The target is a DUF1330 domain-containing protein from Actinomycetes. The binder, a nanobody, is modelled against a site formed by two helical stretches and the short loop between them.

Target sequence: MSAYVISEVRIRDESLAGQYMKLAAASIEKHGGRYVVRGAEPVVAEGDWDDDRRVVVVEFPDMKHLEDWYASSDYVEALKLRKDAVDRRLLFVHGVAPSNSER

Starting nanobody: EVQLVESGGGVVQPGGSLRLSCAASGFFGDFNIMYWYRQAAGIERELIASILLSGSTWYVDSVKGRFTISRDNSENTMYLQMNSLRAEDTGLYYCAAFENVDDDDPDKGFYWGQGTLVTVSS

In silico complex, binder last:
């Protein structure tokens, strides 16, 4: 069952954010993750979104892969930069069971 | 103030076992990730094991199958069971922890212990 990292991110320092994003992307790829949404500005359909954060969604094959990535030596190097680079809220969620649909 | 204190280091023969502990004080809540690092003389500090709040673990290849990380969230304590110790396991072992900070407190994130020495000698 696929698992998802959902991040609502705001850049604090553009240079450090670039470094963070490079390390984070490399670690995600290494651990079988795939960006589904990569820093998109959300379109607010309902409710208040008084935040200038962008949305990142990363898909992993399952929660085990996701947690292995988050715990890994590859990601910890990015995490050390994260608090100075970006502000974020970070969620790990289970997806639905994989569909056998062709589309 | 958050403090991490390691214990359980010592001198052991090759093939022996040790159990390290890392106790946190001054912290309310649960760390998102706790880590064990190792530093041999003349080498940069190396991450060797980590454990998430969920119980999921990660190990560097050189310790897989020999070391086991665990945590007791009710006591904010982490452990490293080290079996089949080798001379190359000698070094200073550090506990570290990551606390997820919200957007309003950017000064927090990582905490480090002072280390406990493990010596594996024949």
């Amino acid at each position: 069952m696929s698992a998802y990292v959902i991040s609502e991110v705001r850049i604090r320092d553009e240079s450090l954010a670039g470094q963070y994003m490079k390390l984070a992307a490399a670690s995600i790829e290494k651990h079988g993750g795939r960006y589904v949404v990569r820093g998109a500005e959300p379109v607010v359909a309902e409710g208040d979104w008084d935040d200038d954060r962008r949305v990142v969604v990363v898909e992993f094959p399952d929660m085990k892969h996701l947690e292995d990535w988050y715990a890994s030596s590859d990601y910890v190097e990015a995490l050390k930069l994260r608090k100075d680079a970006v502000d974020r809220r970070l969620l790990f969620v289970h997806g639905v069971a994989p569909s056998n649909s062709e589309r | 103030e958050v403090q991490l204190v390691e214990s359980g280091g010592g001198v052991v023969q090759p093939g022996g076992s040790l159990r390290l502990s890392c106790a946190a004080s001054g912290f309310f809540g649960d760390f998102n990730i706790m880590y064990w690092y190792r530093q041999a003389a003349g080498i940069e500090r190396e991450l060797i094991a980590s454990i998430l709040l969920s119980g999921s673990t990660w190990y560097v290849d050189s310790v897989k199958g020999r070391f086991t990380i665990s945590r007791d969230n009710s006591e904010n304590t982490m452990y490293l069971q080290m079996n089949s110790l080798r001379a190359e396991d000698t070094g200073l072992y550090y506990c570290a922890a990551f606390e997820n900070v919200d957007d309003d407190d950017p000064d927090k994130g990582f905490y480090w212990g002072q280390g406990t020495l493990v010596t594996v000698s024949s």

Residues are numbered sequentially along each chain, with no antibody numbering scheme. All structures here are predicted, and each outcome comes from comparing computed interfaces, with nothing measured.

In the starting complex, the binder's CDR1 residues Ile33 and Tyr35 rest against target Tyr70 and Val76, respectively, and framework Leu47 meets target Ser73. In CDR2, Ser50 hydrogen-bonds to the backbone of target Ala71, and Ser54 and Ser56 to target Glu67, while Leu52 and Trp58 cover the surrounding surface. From CDR3, Phe98 and Phe110 converge on target Leu79. Each variant is built on and compared with the baseline, the best design up to that point.

## Phe110→Trp

For the binder carrying Phe110→Trp, predicted association with the target is disfavored relative to the baseline. The CDR3 phenylalanine lies against target Val76, Leu79 and Lys80, whereas tryptophan keeps only Leu79. The larger ring probably cannot settle into the same space, so its extra hydrophobic surface goes unused. Phe110 stays.

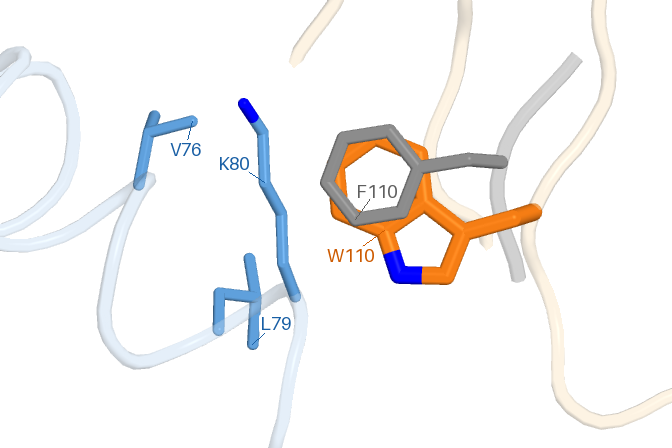
Phe110→Trp beside target Val76, Leu79 and Lys80, with the old side chain gray, the new one orange and target residues blue. Here and below, any dashes link polar atoms that lie close in one sampled model; the text counts only contacts that most of the models share.

## Asn100→Asp

The model says Asn100→Asp strengthens the interface with the target. Asparagine at this CDR3 position only grazes target Arg82, while aspartate forms a salt bridge with it. The two side chains are nearly the same shape, which points to the added negative charge as the source of the gain. This variant becomes the baseline.

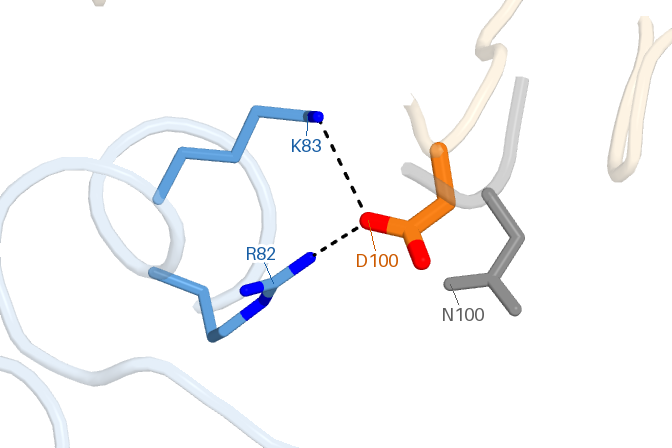
Asn100→Asp with target Arg82 and Lys83.

## Asp104→Glu

Once Asp104→Glu is introduced, the predicted interaction persists at about the same strength. The CDR3 aspartate makes a salt bridge with target Arg12, which the longer glutamate merely brushes despite having the same charge. The bridge appears to contribute little, and the baseline keeps Asp104.

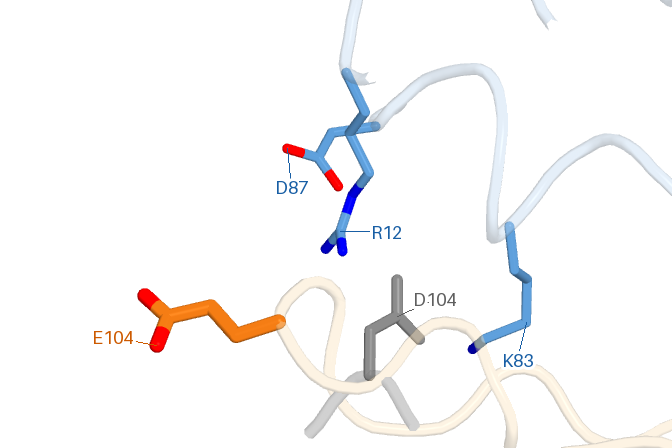
Asp104→Glu with target Arg12, Lys83 and Asp87.

## Ser50→Phe

Against the baseline, the Ser50→Phe variant loses heavily on predicted affinity. The small CDR2 serine hydrogen-bonds to the backbone of target Ala71, and with phenylalanine the binder can no longer be placed reliably. A bulky ring with no hydroxyl would both forfeit that bond and crowd a close approach, a plausible reason for the loss. Ser50 is retained.

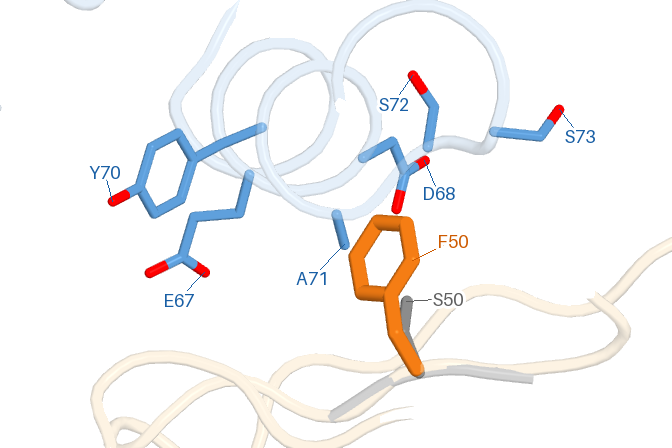
Ser50→Phe laid onto the earlier design's pose, with target Glu67, Asp68, Tyr70, Ala71, Ser72 and Ser73.

## Tyr35→His

Modelled here is Tyr35→His, and it appears to impair binding severely. Tyrosine in CDR1 sits against target Val76, but the histidine variant's placement is too uncertain to read contacts from. A smaller, more polar ring may cover the valine poorly. The mutation is dropped.

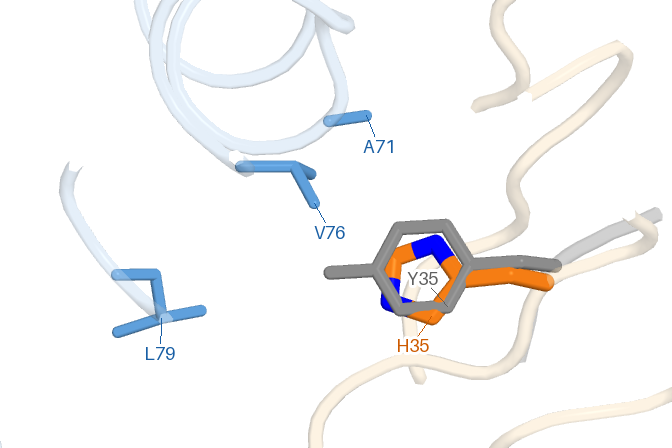
Tyr35→His with target Ala71, Val76 and Leu79.

## Trp58→Gln

Trp58→Gln is predicted to be unfavorable for binding. The CDR2 tryptophan spreads across target Ala71, Ser72 and Ser73, where helix gives way to loop. Glutamine makes only glancing contact with target His31, Asp68, Ala71 and Ser72, suggesting that a flexible polar chain cannot replace the broad, flat ring. Trp58 stays.

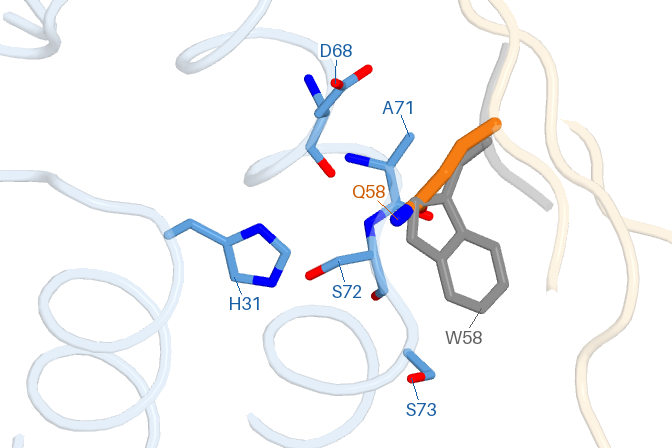
Trp58→Gln with target His31, Asp68, Ala71, Ser72 and Ser73.

## Ile33→Phe and Lys108→Leu

For the binder carrying Ile33→Phe and Lys108→Leu, computed association is strongly disfavored relative to the baseline. Beforehand, Ile33 in CDR1 leans on target Tyr70, and Lys108 in CDR3 lightly contacts target Lys83. Afterward, no dependable binding arrangement emerges. Phenylalanine might crowd the tyrosine, or leucine might unsettle CDR3, but the effects cannot be separated. Neither mutation is kept.

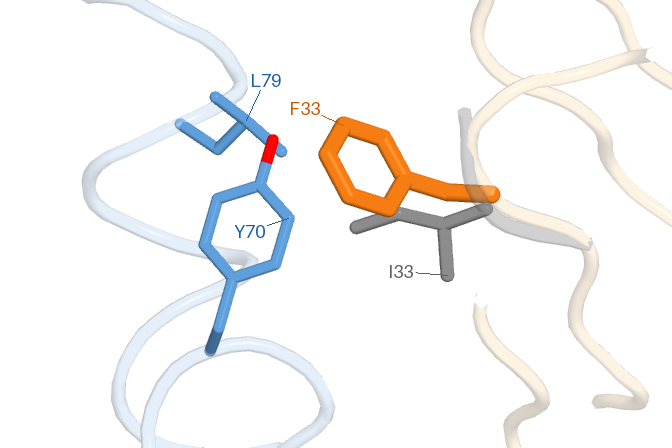
Ile33→Phe laid onto the earlier design's pose, with target Tyr70 and Leu79.

## Tyr35→Trp

The model says Tyr35→Trp greatly weakens the interface. Tryptophan still meets target Val76, as tyrosine does, so the contacts do not explain the loss. Taken with the histidine result, it suggests that this CDR1 position depends on tyrosine's particular size or hydroxyl, beyond aromatic character alone. The baseline stands.

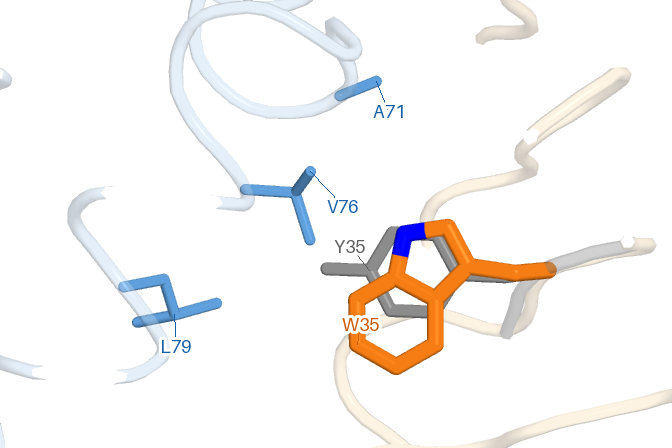
Tyr35→Trp with target Ala71, Val76 and Leu79.

## Asp104→Gln

With Asp104→Gln introduced, the modelled interaction remains about as strong as before. Neutral glutamine gives up the salt bridge to target Arg12 and finds no lasting partner. Since glutamate also loses that bridge without evident cost, this CDR3 contact looks dispensable. The mutation is not carried forward.

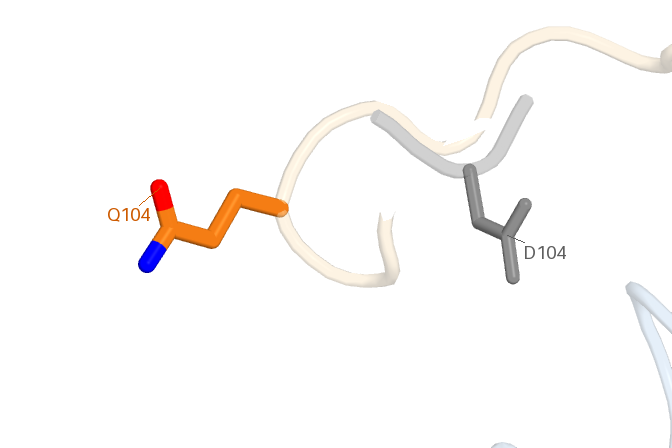
Asp104→Gln with the old binder laid onto the new pose, and no target residue near enough to draw.

## Phe98→Tyr

Against the baseline, the Phe98→Tyr variant wins on predicted affinity. Either ring at this CDR3 position rests against target Leu79, so the immediate contacts do not account for the gain. Tyrosine preserves the packing while adding a hydroxyl, which may suit the polar target residues nearby. The baseline now carries Tyr98 along with Asp100.

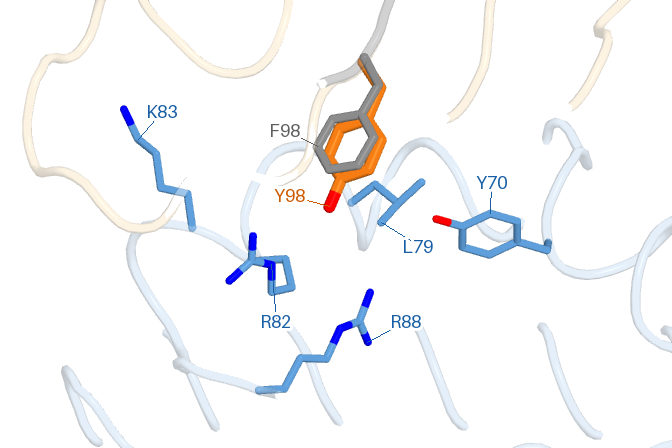
Phe98→Tyr with target Tyr70, Leu79, Arg82, Lys83 and Arg88.

## Ile33→Val and Pro106→Asp

Modelled together, Ile33→Val and Pro106→Asp appear to leave binding essentially unaffected. The shorter valine maintains CDR1's contact with target Tyr70. In CDR3, Asp106 uses its backbone to hydrogen-bond to target Lys83, which proline only skims, and binder Val101 comes to lie against the same lysine.

Meanwhile, binder Lys108 loses its own backbone hydrogen bond to that lysine, and binder Asp104 loses its bridge to target Arg12. The gains and losses may roughly cancel. Neither mutation is adopted.

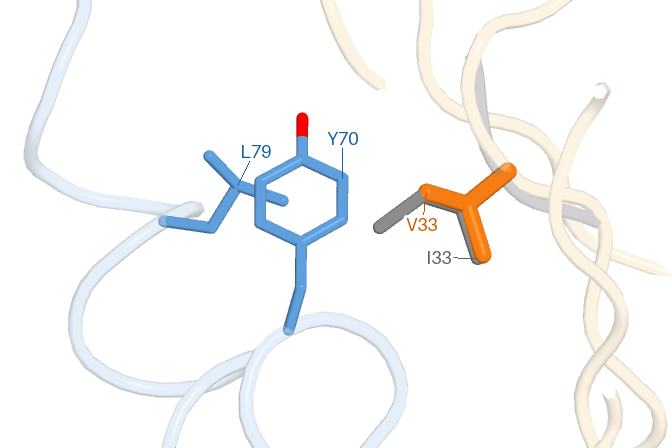
Ile33→Val with target Tyr70 and Leu79.

## Val101→Glu and Lys108→Asn

The combination of Val101→Glu and Lys108→Asn is favorable for predicted binding. Both lie in CDR3. Where Lys108 offers a backbone hydrogen bond to target Lys83, Asn108 nestles against that residue and hydrogen-bonds to target Asp84 and the backbone of target Lys80. Binder position 101 remains peripheral, with valine grazing target Arg82 and Lys83 and glutamate only the latter.

Contacts shift elsewhere in the loop. The backbones of binder Glu99 and Asp102 gain hydrogen bonds to target Lys83, and Glu99 also forms a salt bridge with it. The bridges from binder Asp100 to target Arg82 and from binder Asp104 to target Arg12 disappear. A more negative loop plausibly fits better around the target lysine, though neither mutation can be credited alone. Both enter the baseline.

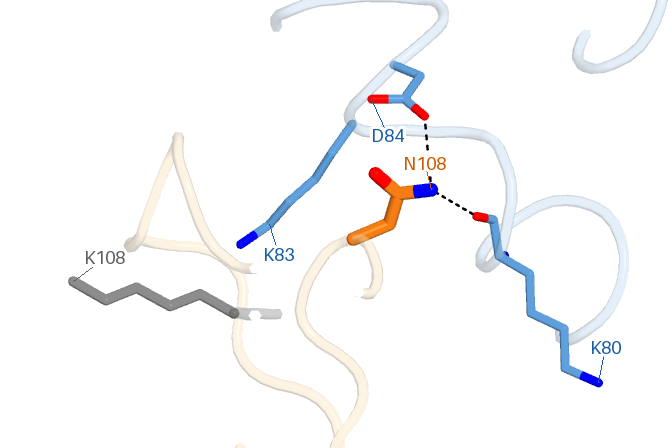
Lys108→Asn with target Lys80, Lys83 and Asp84, the old binder laid onto the new pose.

## Tyr35→Arg

For the binder carrying Tyr35→Arg, association is expected to be far less favorable than for the baseline. Tyrosine covers target Val76, whereas the arginine variant yields no trustworthy docked structure. A long, charged chain is probably a poor partner for valine, and the result again suggests a close fit specific to tyrosine. Tyr35 remains.

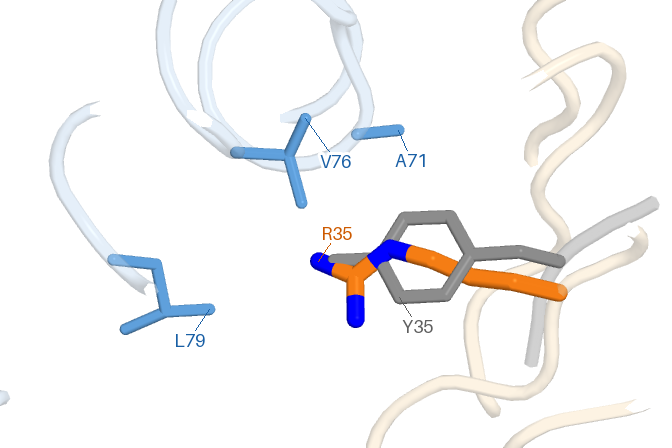
Tyr35→Arg with target Ala71, Val76 and Leu79.

## Asp105→Pro

The model says Asp105→Pro leaves the interface about as strong. The CDR3 aspartate's salt bridge with target Lys83 gives way to proline packing against that lysine. Binder Tyr98 also gains contact with target Lys83, and binder Asn108 with target Lys80, so added packing may offset the lost charge pair. The baseline keeps Asp105.

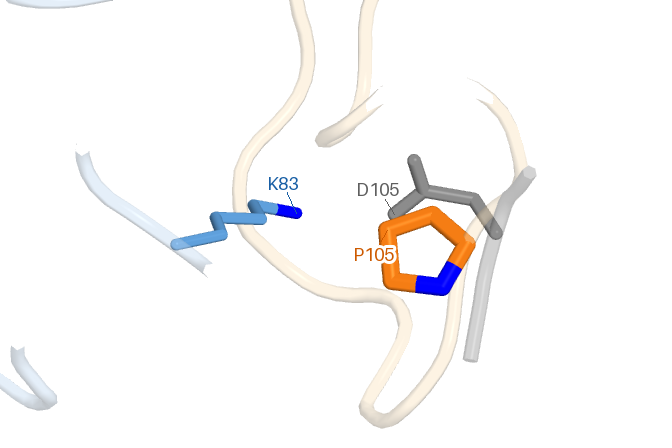
Asp105→Pro with target Lys83.

## Phe110→Tyr

Once Phe110→Tyr is introduced, the predicted interaction weakens sharply. Tyrosine holds on to target Val76 and Lys80 but loses Leu79. Elsewhere in CDR3, Asp102 and Asp105 lose their bonds to target Lys83, and Asn108 its bond to target Asp84, although Asp100 regains its bridge to target Arg82. The hydroxyl may displace the ring from its hydrophobic seat and disturb the loop. As with tryptophan, there seems to be little room for more than phenylalanine, which stays.

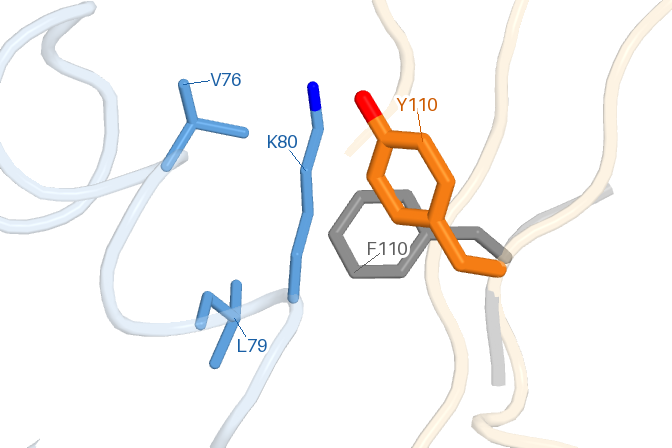
Phe110→Tyr with target Val76, Leu79 and Lys80.

## Glu99→Gln

Against the baseline, the Glu99→Gln variant roughly ties on predicted affinity. This CDR3 residue loses its salt bridge to target Lys83, but its backbone still hydrogen-bonds to that lysine. Binder Asp100 pairs with target Arg82 again, possibly compensating. Glu99 is retained.

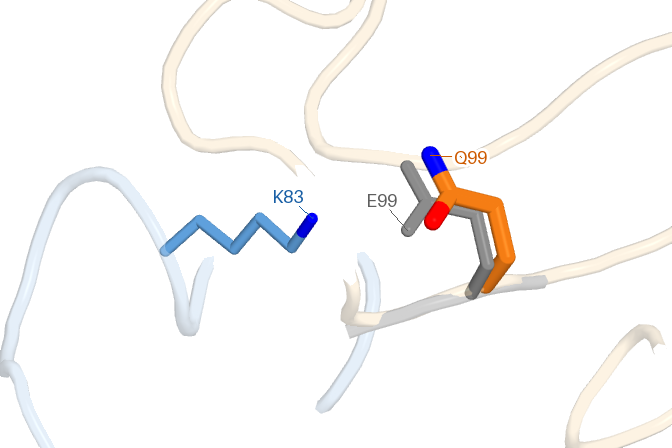
Glu99→Gln with target Lys83.

## The design and its interface

The best design overall carries Phe98→Tyr, Asn100→Asp, Val101→Glu and Lys108→Asn, all in CDR3. Its predicted binding is far better than the starting nanobody's, and its interface is modelled with confidence. In this structure, binder Tyr98 also hydrogen-bonds to target Arg82, while binder Asp100 no longer makes its earlier salt bridge.

Final sequence: EVQLVESGGGVVQPGGSLRLSCAASGFFGDFNIMYWYRQAAGIERELIASILLSGSTWYVDSVKGRFTISRDNSENTMYLQMNSLRAEDTGLYYCAAYEDEDDDDPDNGFYWGQGTLVTVSS

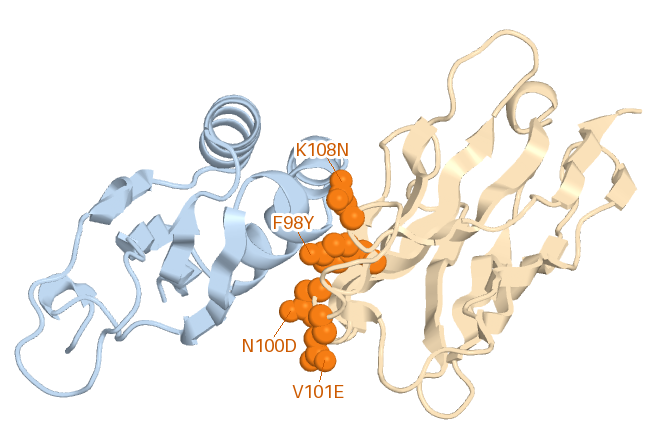
The whole final complex, with the target pale blue, the binder pale orange and side chains that differ from the start as orange spheres.

The predictions favor a closely fitted core on the binder: Tyr35 against target Val76, Phe110 across target Val76, Leu79 and Lys80, and the broad ring of Trp58 over target Ala71 to Ser73. They also favor a small hydrogen-bonding residue at binder position 50 and tyrosine at 98, next to target Leu79 and Arg82. Isoleucine or valine at binder position 33 maintains contact with target Tyr70, though valine is tested only in a pair. Binder Leu47, Leu52, Ser54 and Ser56 keep their starting contacts but are untested.

Near target Arg82, Lys83 and Asp84, the predictions favor an acidic, polar CDR3 that surrounds the lysine with backbone and side-chain contacts, with Glu101 and Asn108 supported as a pair. The salt bridges from binder positions 99, 104 and 105 each appear expendable on their own. The changes they argue against are in the binder's core: histidine, tryptophan or arginine at 35, a bulky ring at 50, glutamine at 58, an enlarged ring at 110, and Phe33 combined with Leu108.